User: What surface does this nanobody cover on UPF0102 protein EKK30_03215, from Pseudomonadota?

Target: MNSNVNDDFRQRLERRRRHRSGLTAETIVAAVYMMTGHRILGRRFKTPVGEIDLIAIRKKRVAFIEVKRRQTTEDAEDAITLTMRRRVRRAADLWLARNPQYQAHDVGFDLVFVLPWRFPIIMRDAL

Starting nanobody: EVQLVESGGGLVQAGGSLRLSCVASGIISDSNALAWYRQPPGNERDWVATIYDSLRLYADSVKGRFTVSRDNAKNTLYLQMNSLEPEDTATYYCWDQLRDIWGQGTLVTVSS

The two are predicted to dock like this:
């Protein structure tokens, strides 16, 4: 009794610690956008029809940003789906309706992959 | 200051092929994302393809017809465009994510 029980308990604790102590992919991406001159307008905008992970602005362009955490570049290859595009675009329409000061701005739909130990891959206007 | 210069554009018949080149005046590497964009006449700039390390991503409209590649020894990004359609008519730009710089573009015209 009971190295197996102790091992399972330790593994659960380690998973929780990594969860608590790690930066979220969204926080990393927000920092990168801010360093490139963007201002963050919103985070985790959720609606019944879709959601947006980040919303940022630079000059007269509003970016609606989807953030995907992946372990490898191969995992990233199947990340862009029609369903994801539709959900982000639906949520962006609602956000713009609630924020009419931006309705005349250019809009972009960005996809960002966050990989371990690598700079985020920004695919501007990819969605 | 690094600059990007696109070339290889021109007039081509529908169904034909072209290969675009984007030469960087500085070093490019596998750890930097590079991309092709295009701007059809009178329209917004659209994403076409991204290359990063082993990752190759394509817009749905070009998937299966276009191939992005690079030659780091020549500091050059390529776009092989096959089975061209009139809707592919645009000015094509390359983009270096790390430096946030764009080339000046190369015009591709696809006639029916």
């Amino acid at each position: 009794m009971n190295s197996n029980v102790n091992d399972d308990f330790r593994q659960r604790l380690e998973r929780r610690r990594r969860h608590r102590s790690g930066l979220t992919a969204e926080t990393i991406v927000a920092a990168v956008y801010m360093m490139t001159g963007h201002r963050i307008l919103g985070r985790r905008f959720k609606t019944p029809v879709g959601e947006i992970d980040l919303i940022a602005i630079r000059k007269k362009r509003v970016a609606f940003i989807e953030v995907k955490r992946r372990q490898t570049t191969e995992d990233a290859e199947d990340a862009i789906t029609l369903t994801m595009r539709r959900r982000v675009r639906r949520a962006a329409d609602l956000w713009l309706a609630r924020n009419p000061q931006y309705q005349a701005h250019d809009v972009g739909f960005d996809l960002v992959f966050v990989l371990p130990w690598r700079f985020p891959i920004i695919m501007r206007d990819a969605l | 200051e690094v600059q990007l210069v696109e070339s290889g554009g021109g007039l081509v018949q529908a169904g034909g092929s072209l290969r675009l080149s984007c030469v960087a005046s500085g070093i490019i590497s596998d750890s930097n994302a590079l991309a092709w964009y295009r701007q059809p006449p009178g329209n917004e700039r659209d994403w076409v393809a991204t290359i990063y390390d082993s990752l190759r991503l394509y817009a749905d409209s070009v998937k299966g017809r276009f191939t992005v590649s690079r030659d780091n020894a020549k500091n050059t990004l390529y776009l092989q465009m096959n089975s061209l359609e009139p809707e592919d008519t645009a000015t094509y730009y390359c983009w270096d994510q790390l430096r946030d710089i764009w080339g000046q573009g190369t015009l591709v015209t696809v006639s029916s």

Expert: It covers the target strand from Ile121 to Met123, the flanking loops carrying Arg118, Phe119 and Arg124, a helix bearing Thr73, Ala76 and Glu77, and nearby strand residues Arg58 and Phe113. All structures and outcomes here are computed, not measured. Numbering is sequential along each chain and follows no antibody scheme. Each variant is compared with the incumbent, the best design so far.

User: Would glutamine in place of Leu55, in the binder's CDR2, help or hurt the interaction?

Expert: It is predicted to hurt. Leucine lies against Thr73, Ala76 and Glu77 on the target helix. Glutamine keeps only Thr73, forming a hydrogen bond there while binder Ser54 loses its own. The polar group seems a poor exchange for nonpolar coverage.

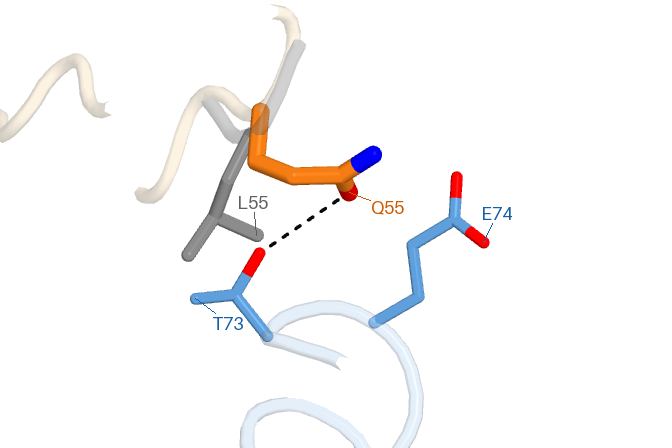
Glutamine (orange) in place of Leu55 (gray) near target Thr73 and Glu74 (blue), with the old binder laid onto the new pose. Each close-up shows one of several predicted models, with close polar atoms joined by dashes; a bond that most other predictions lack is treated as absent in the text.

User: Where does a variant with phenylalanine in place of Tyr52 and glutamate in place of Asp100 stand?

Expert: Behind the incumbent, as modelled. In CDR2, Tyr52 touches target Thr73, Arg118 and Ile121, while Asp100 in CDR3 forms salt bridges with target Arg58 and Arg124. The variant cannot be placed reliably, so contacts cannot explain the decline.

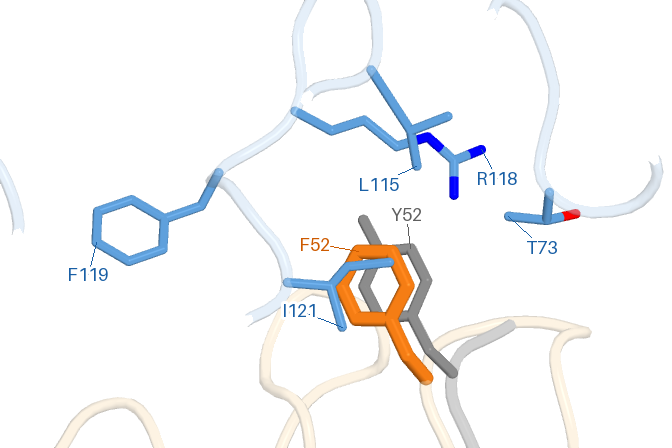
Phenylalanine in place of Tyr52, with target Thr73, Arg118 and Ile121.

User: Would serine in place of Leu55 and leucine in place of Trp95 disrupt binding?

Expert: Yes, predicted binding weakens. Serine reaches only target Thr73, and leucine in CDR3 gives up tryptophan's contact with target Arg124. Binder Tyr52 gains a hydrogen bond but leaves target Arg118, and Ser54 loses its bond. Both smaller side chains plausibly leave surface uncovered.

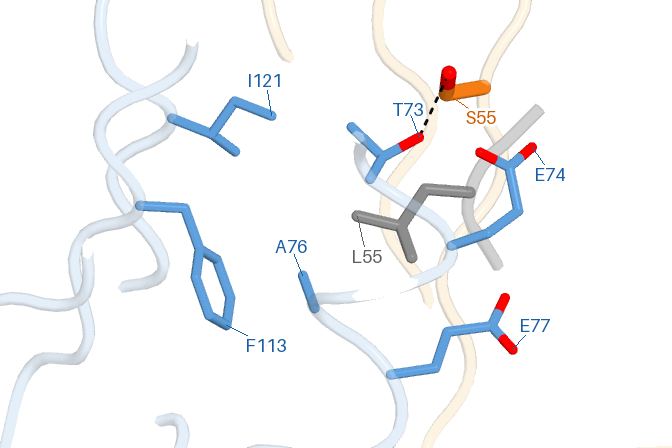
Serine in place of Leu55, with target Thr73, Ala76 and Glu77.

User: Evaluate prolines in place of Asp53 and Ser54.

Expert: This variant probably outperforms the incumbent, and both substitutions carry forward. Position 53 trades its salt bridge with target Arg118 for a backbone hydrogen bond, and position 54 trades its hydrogen bond to target Thr73 for packing. Binder Tyr52 also bonds to the backbone of target Phe119. Prolines may hold CDR2 in a suitable shape, though neither is tested alone.

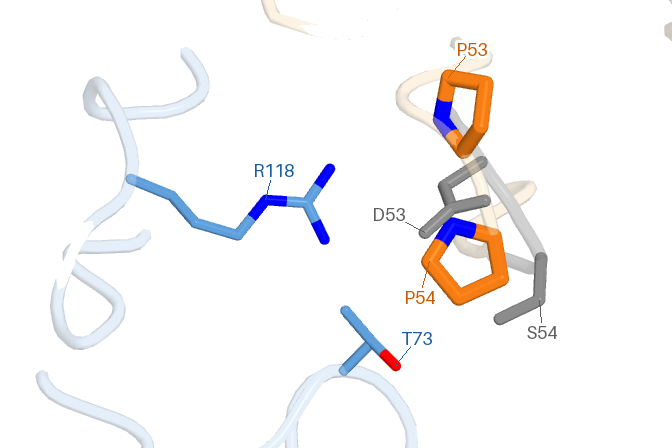
Prolines in place of Asp53 and Ser54, with target Thr73 and Arg118.

User: Should methionine in place of Trp95 and arginine in place of Asp100 go into affinity maturation?

Expert: No, they seem to undermine predicted binding severely. In the incumbent, Trp95 rests against target Ile122 and Arg124, and Asp100 pairs with target Arg58 and Arg124. A positive charge might repel those arginines, but the variant has no dependable placement to confirm that.

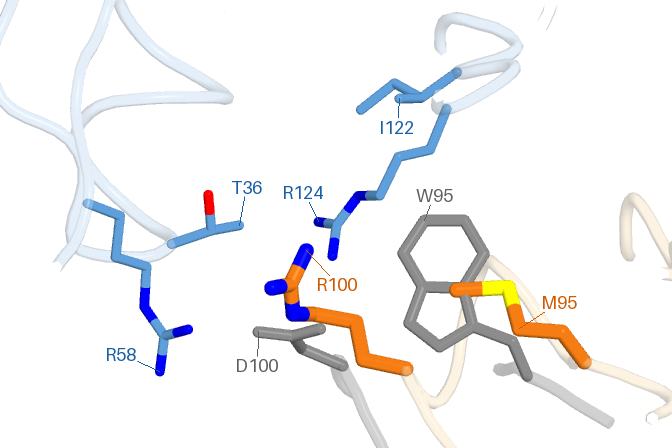
Methionine in place of Trp95 and arginine in place of Asp100, with target Arg58, Ile122 and Arg124.

User: Is it harmful or helpful to put glutamine in place of Ala33, histidine in place of Arg56 and aspartate in place of Trp95?

Expert: Neither, by prediction, so the incumbent stays. In CDR1, Gln33 goes beyond alanine's light touch on target Ile121, bonding to the backbone of Pro120 and Ile122. Asp95 replaces aromatic packing with a salt bridge to target Arg124, and position 56 remains marginal. The binder shifts, and its Tyr52 and Gln97 lose bonds to the target backbone, so gains and losses may cancel.

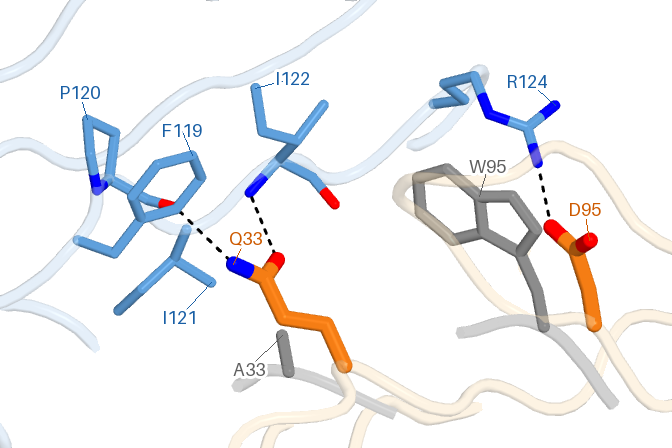
Glutamine in place of Ala33 and aspartate in place of Trp95, with target Pro120, Ile121, Ile122 and Arg124.

User: Would tyrosine in place of Trp95 help or hurt?

Expert: It is expected to hurt. Tyrosine still meets target Arg124 but loses Ile122, suggesting that its smaller ring covers this patch less well than tryptophan does.

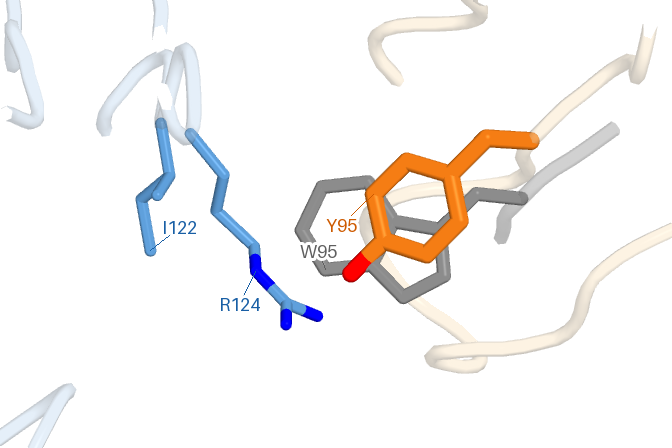
Tyrosine in place of Trp95, with target Ile122 and Arg124.

User: With the prolines present, where does phenylalanine in place of Tyr52 plus glutamate in place of Asp100 stand?

Expert: Far behind the incumbent in predicted binding. Phenylalanine keeps target Arg118 and Ile121 but, lacking a hydroxyl, loses the bond to Phe119's backbone. The longer glutamate reaches target Thr36 and keeps Arg58, yet both it and binder Trp95 lose Arg124. Either substitution could be responsible.

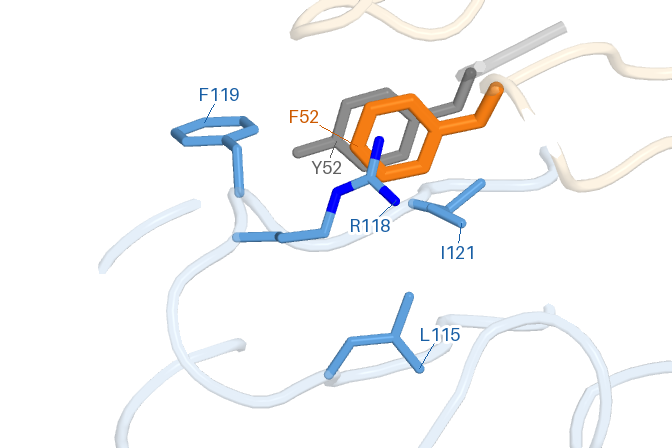
Phenylalanine in place of Tyr52, with target Leu115, Arg118, Phe119 and Ile121.

User: Would glutamine in place of Ser31 disrupt binding?

Expert: No, modelled binding looks undisturbed, and the incumbent stays. This CDR1 serine only grazes target Arg10, and glutamine merely brushes target Arg118 and Phe119. A neutral exchange at the rim apparently matters little.

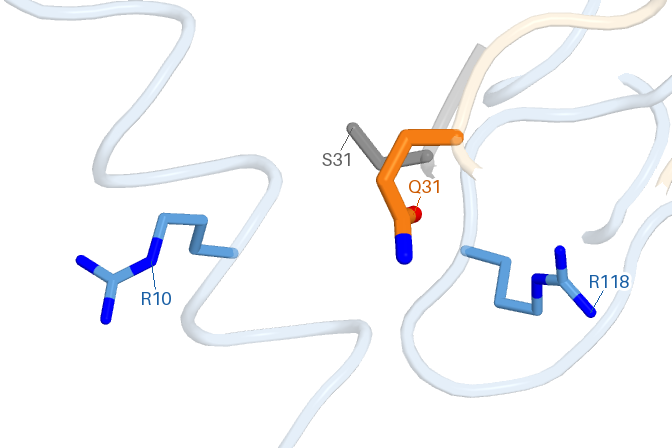
Glutamine in place of Ser31, with target Arg10 and Arg118.

User: Evaluate tryptophan in place of Asp100.

Expert: It probably outperforms the incumbent and is kept. The salt bridges disappear, but the large ring lies against target Tyr33, Thr36, His38, Arg58, Ile122 and Arg124, and binder Trp102 now meets Arg124 too. Arginines offer flat faces and aliphatic stems as well as charge. Broad packing seems to outweigh both the lost ion pairs and some lost CDR2 contacts.

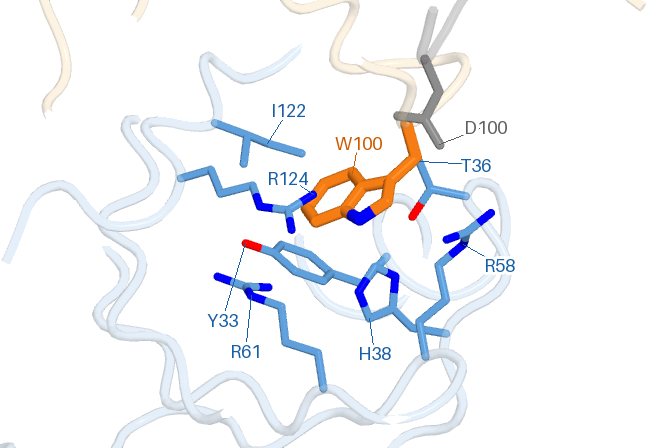
Tryptophan in place of Asp100, with target Tyr33, Thr36, His38, Arg58, Ile122 and Arg124.

User: Should valine in place of Tyr52 go into affinity maturation?

Expert: No, it seems to undermine predicted binding. Tyrosine now spans target Leu115, Arg118, Phe119 and Ile121 and bonds to Phe119's backbone. Valine retains only Ile121, probably because it is short and has no polar group to engage the loop.

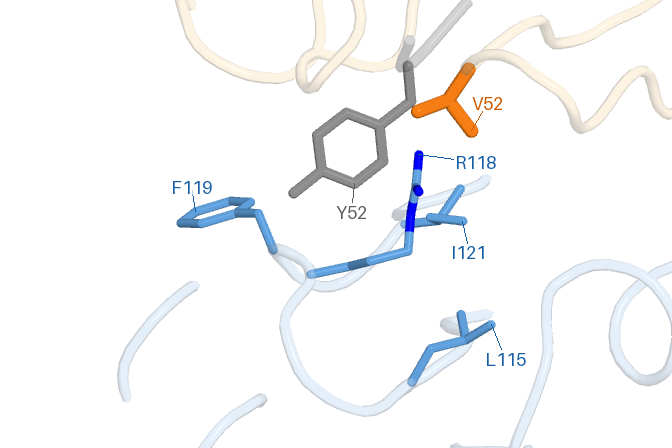
Valine in place of Tyr52, with target Leu115, Arg118, Phe119 and Ile121.

User: Is it harmful or helpful to put aspartate in place of Tyr52, tryptophan in place of Leu57 and serine in place of Gln97?

Expert: Helpful, by prediction, and all three carry forward. Asp52 covers less than tyrosine but forms a salt bridge and a backbone hydrogen bond with target Arg118. The incumbent's Leu57, in CDR2, makes no consistent contact, whereas tryptophan covers target Ala76, Phe113, Ile121 and Met123 and bonds to Ala76's backbone. Ser97 in CDR3 surrenders glutamine's bonds to the backbone of target Pro120 and Ile122. Filling a hydrophobic patch may offset that loss, but the gain belongs to the combination.

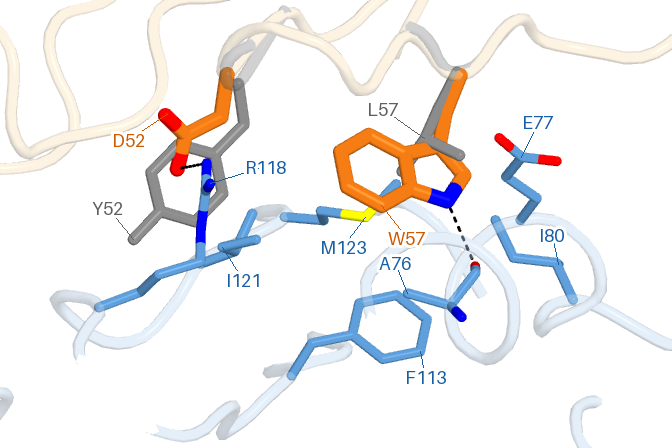
Tryptophan in place of Leu57 and aspartate in place of Tyr52 near target Ala76, Phe113, Arg118 and Met123, with the old binder laid onto the new pose.

User: Would leucine in place of Trp57 and aspartate in place of Trp100 help or hurt?

Expert: They are predicted to hurt greatly. Leucine touches target Glu77, Phe113 and Met123 but loses Ala76 and Ile121. Aspartate regains salt bridges with target Arg58 and Arg124 at the expense of broad packing. This suggests the tryptophans matter, without separating their shares.

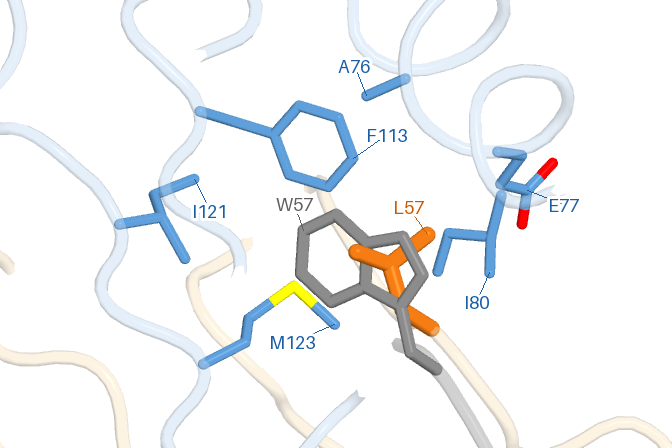
Leucine in place of Trp57, with target Ala76, Glu77, Phe113, Ile121 and Met123.

User: Where does aspartate in place of Ser31 plus serine in place of Pro53 stand?

Expert: Far behind the incumbent, as computed. Position 31 goes from skimming target Phe119 to a salt bridge with target Arg10, and serine keeps proline's backbone bond to target Arg118. These contacts do not explain the drop, though a looser CDR2 is one possibility.

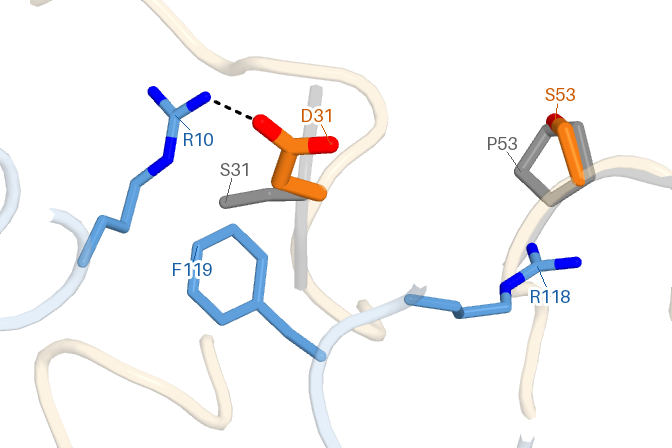
Aspartate in place of Ser31 and serine in place of Pro53 near target Arg10, Arg118 and Phe119, with the old binder laid onto the new pose.

User: Would serine in place of Pro54, valine in place of Trp57 and tyrosine in place of Leu98 disrupt binding?

Expert: Yes, binding is expected to weaken. Of tryptophan's partners, valine keeps only target Met123. Ser54 bonds to target Thr73 and Arg118, which proline hardly reaches, but binder Asp52 and Pro53 lose their backbone bonds to Arg118. Position 98 in CDR3 meets target Phe119 either way, so the CDR2 changes seem the likelier cause.

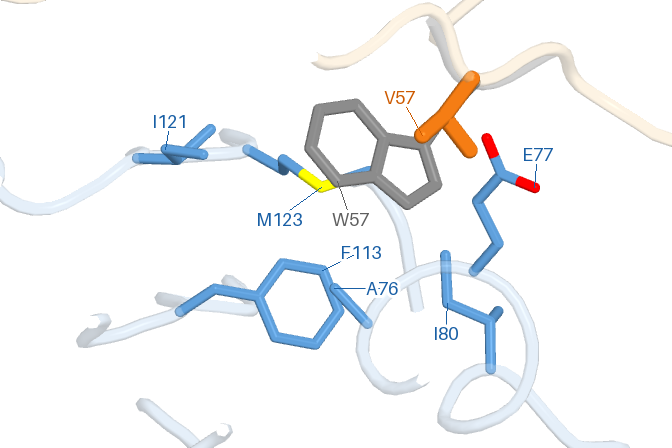
Valine in place of Trp57, with target Ala76, Phe113, Ile121 and Met123.

User: Evaluate tryptophan in place of Asp52, arginine in place of Pro53 and tyrosine in place of Ser97.

Expert: This variant probably underperforms the incumbent by a wide margin. Asp52 and Pro53 hold target Arg118, while Ser97 lightly touches target Thr36 and Ile122. Added bulk and positive charge near Arg118 could interfere, but the variant's position is too uncertain to tell.

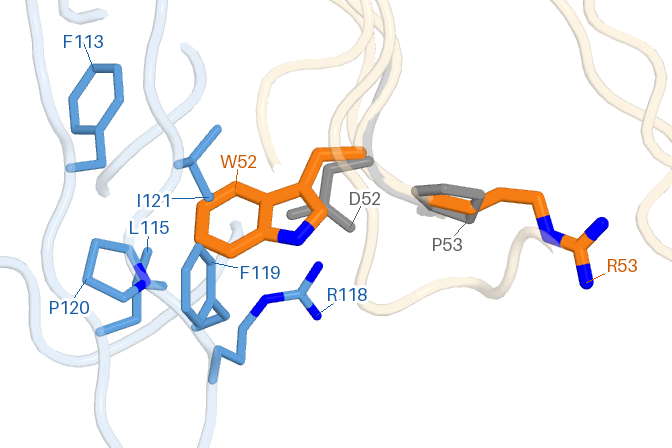
Tryptophan in place of Asp52 and arginine in place of Pro53 near target Arg118, Phe119 and Ile121, with the variant laid onto the earlier design's pose.

User: Which design is best overall?

Expert: The incumbent with Asp52, Pro53, Pro54, Trp57, Ser97 and Trp100 is predicted to bind far better than the start, with a confidently modelled interface.

Its sequence: EVQLVESGGGLVQAGGSLRLSCVASGIISDSNALAWYRQPPGNERDWVATIDPPLRWYADSVKGRFTVSRDNAKNTLYLQMNSLEPEDTATYYCWDSLRWIWGQGTLVTVSS

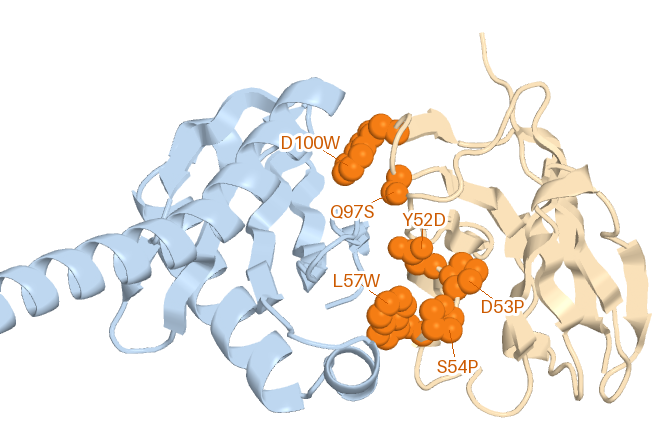
The final complex, with the target pale blue, the binder pale orange and side chains that differ from the start as orange spheres.

User: What does this target want from a binder?

Expert: The predictions favor large aromatic side chains on both sides of the target's central strand: binder Trp57 against Ala76, Phe113, Ile121 and Met123, and binder Trp100 against Tyr33, Thr36, His38, Ile122 and the neighboring arginines. Binder Tyr37, Trp95 and Trp102 gather around target Arg124, while framework Trp47 covers target Ile80, Met123 and Ala126.

In CDR2, they favor nonpolar Leu55 against the helix, the proline pair at 53 and 54, and a residue at 52 that engages the target's Arg118 loop, as tyrosine and aspartate do in different ways.

They disfavor glutamine at 55, valine at 52 and tyrosine at 95, along with the tested combinations that shrink Trp57 or remove a proline. An added salt bridge or hydrogen bond is no assurance of better predicted binding, especially when it costs packing.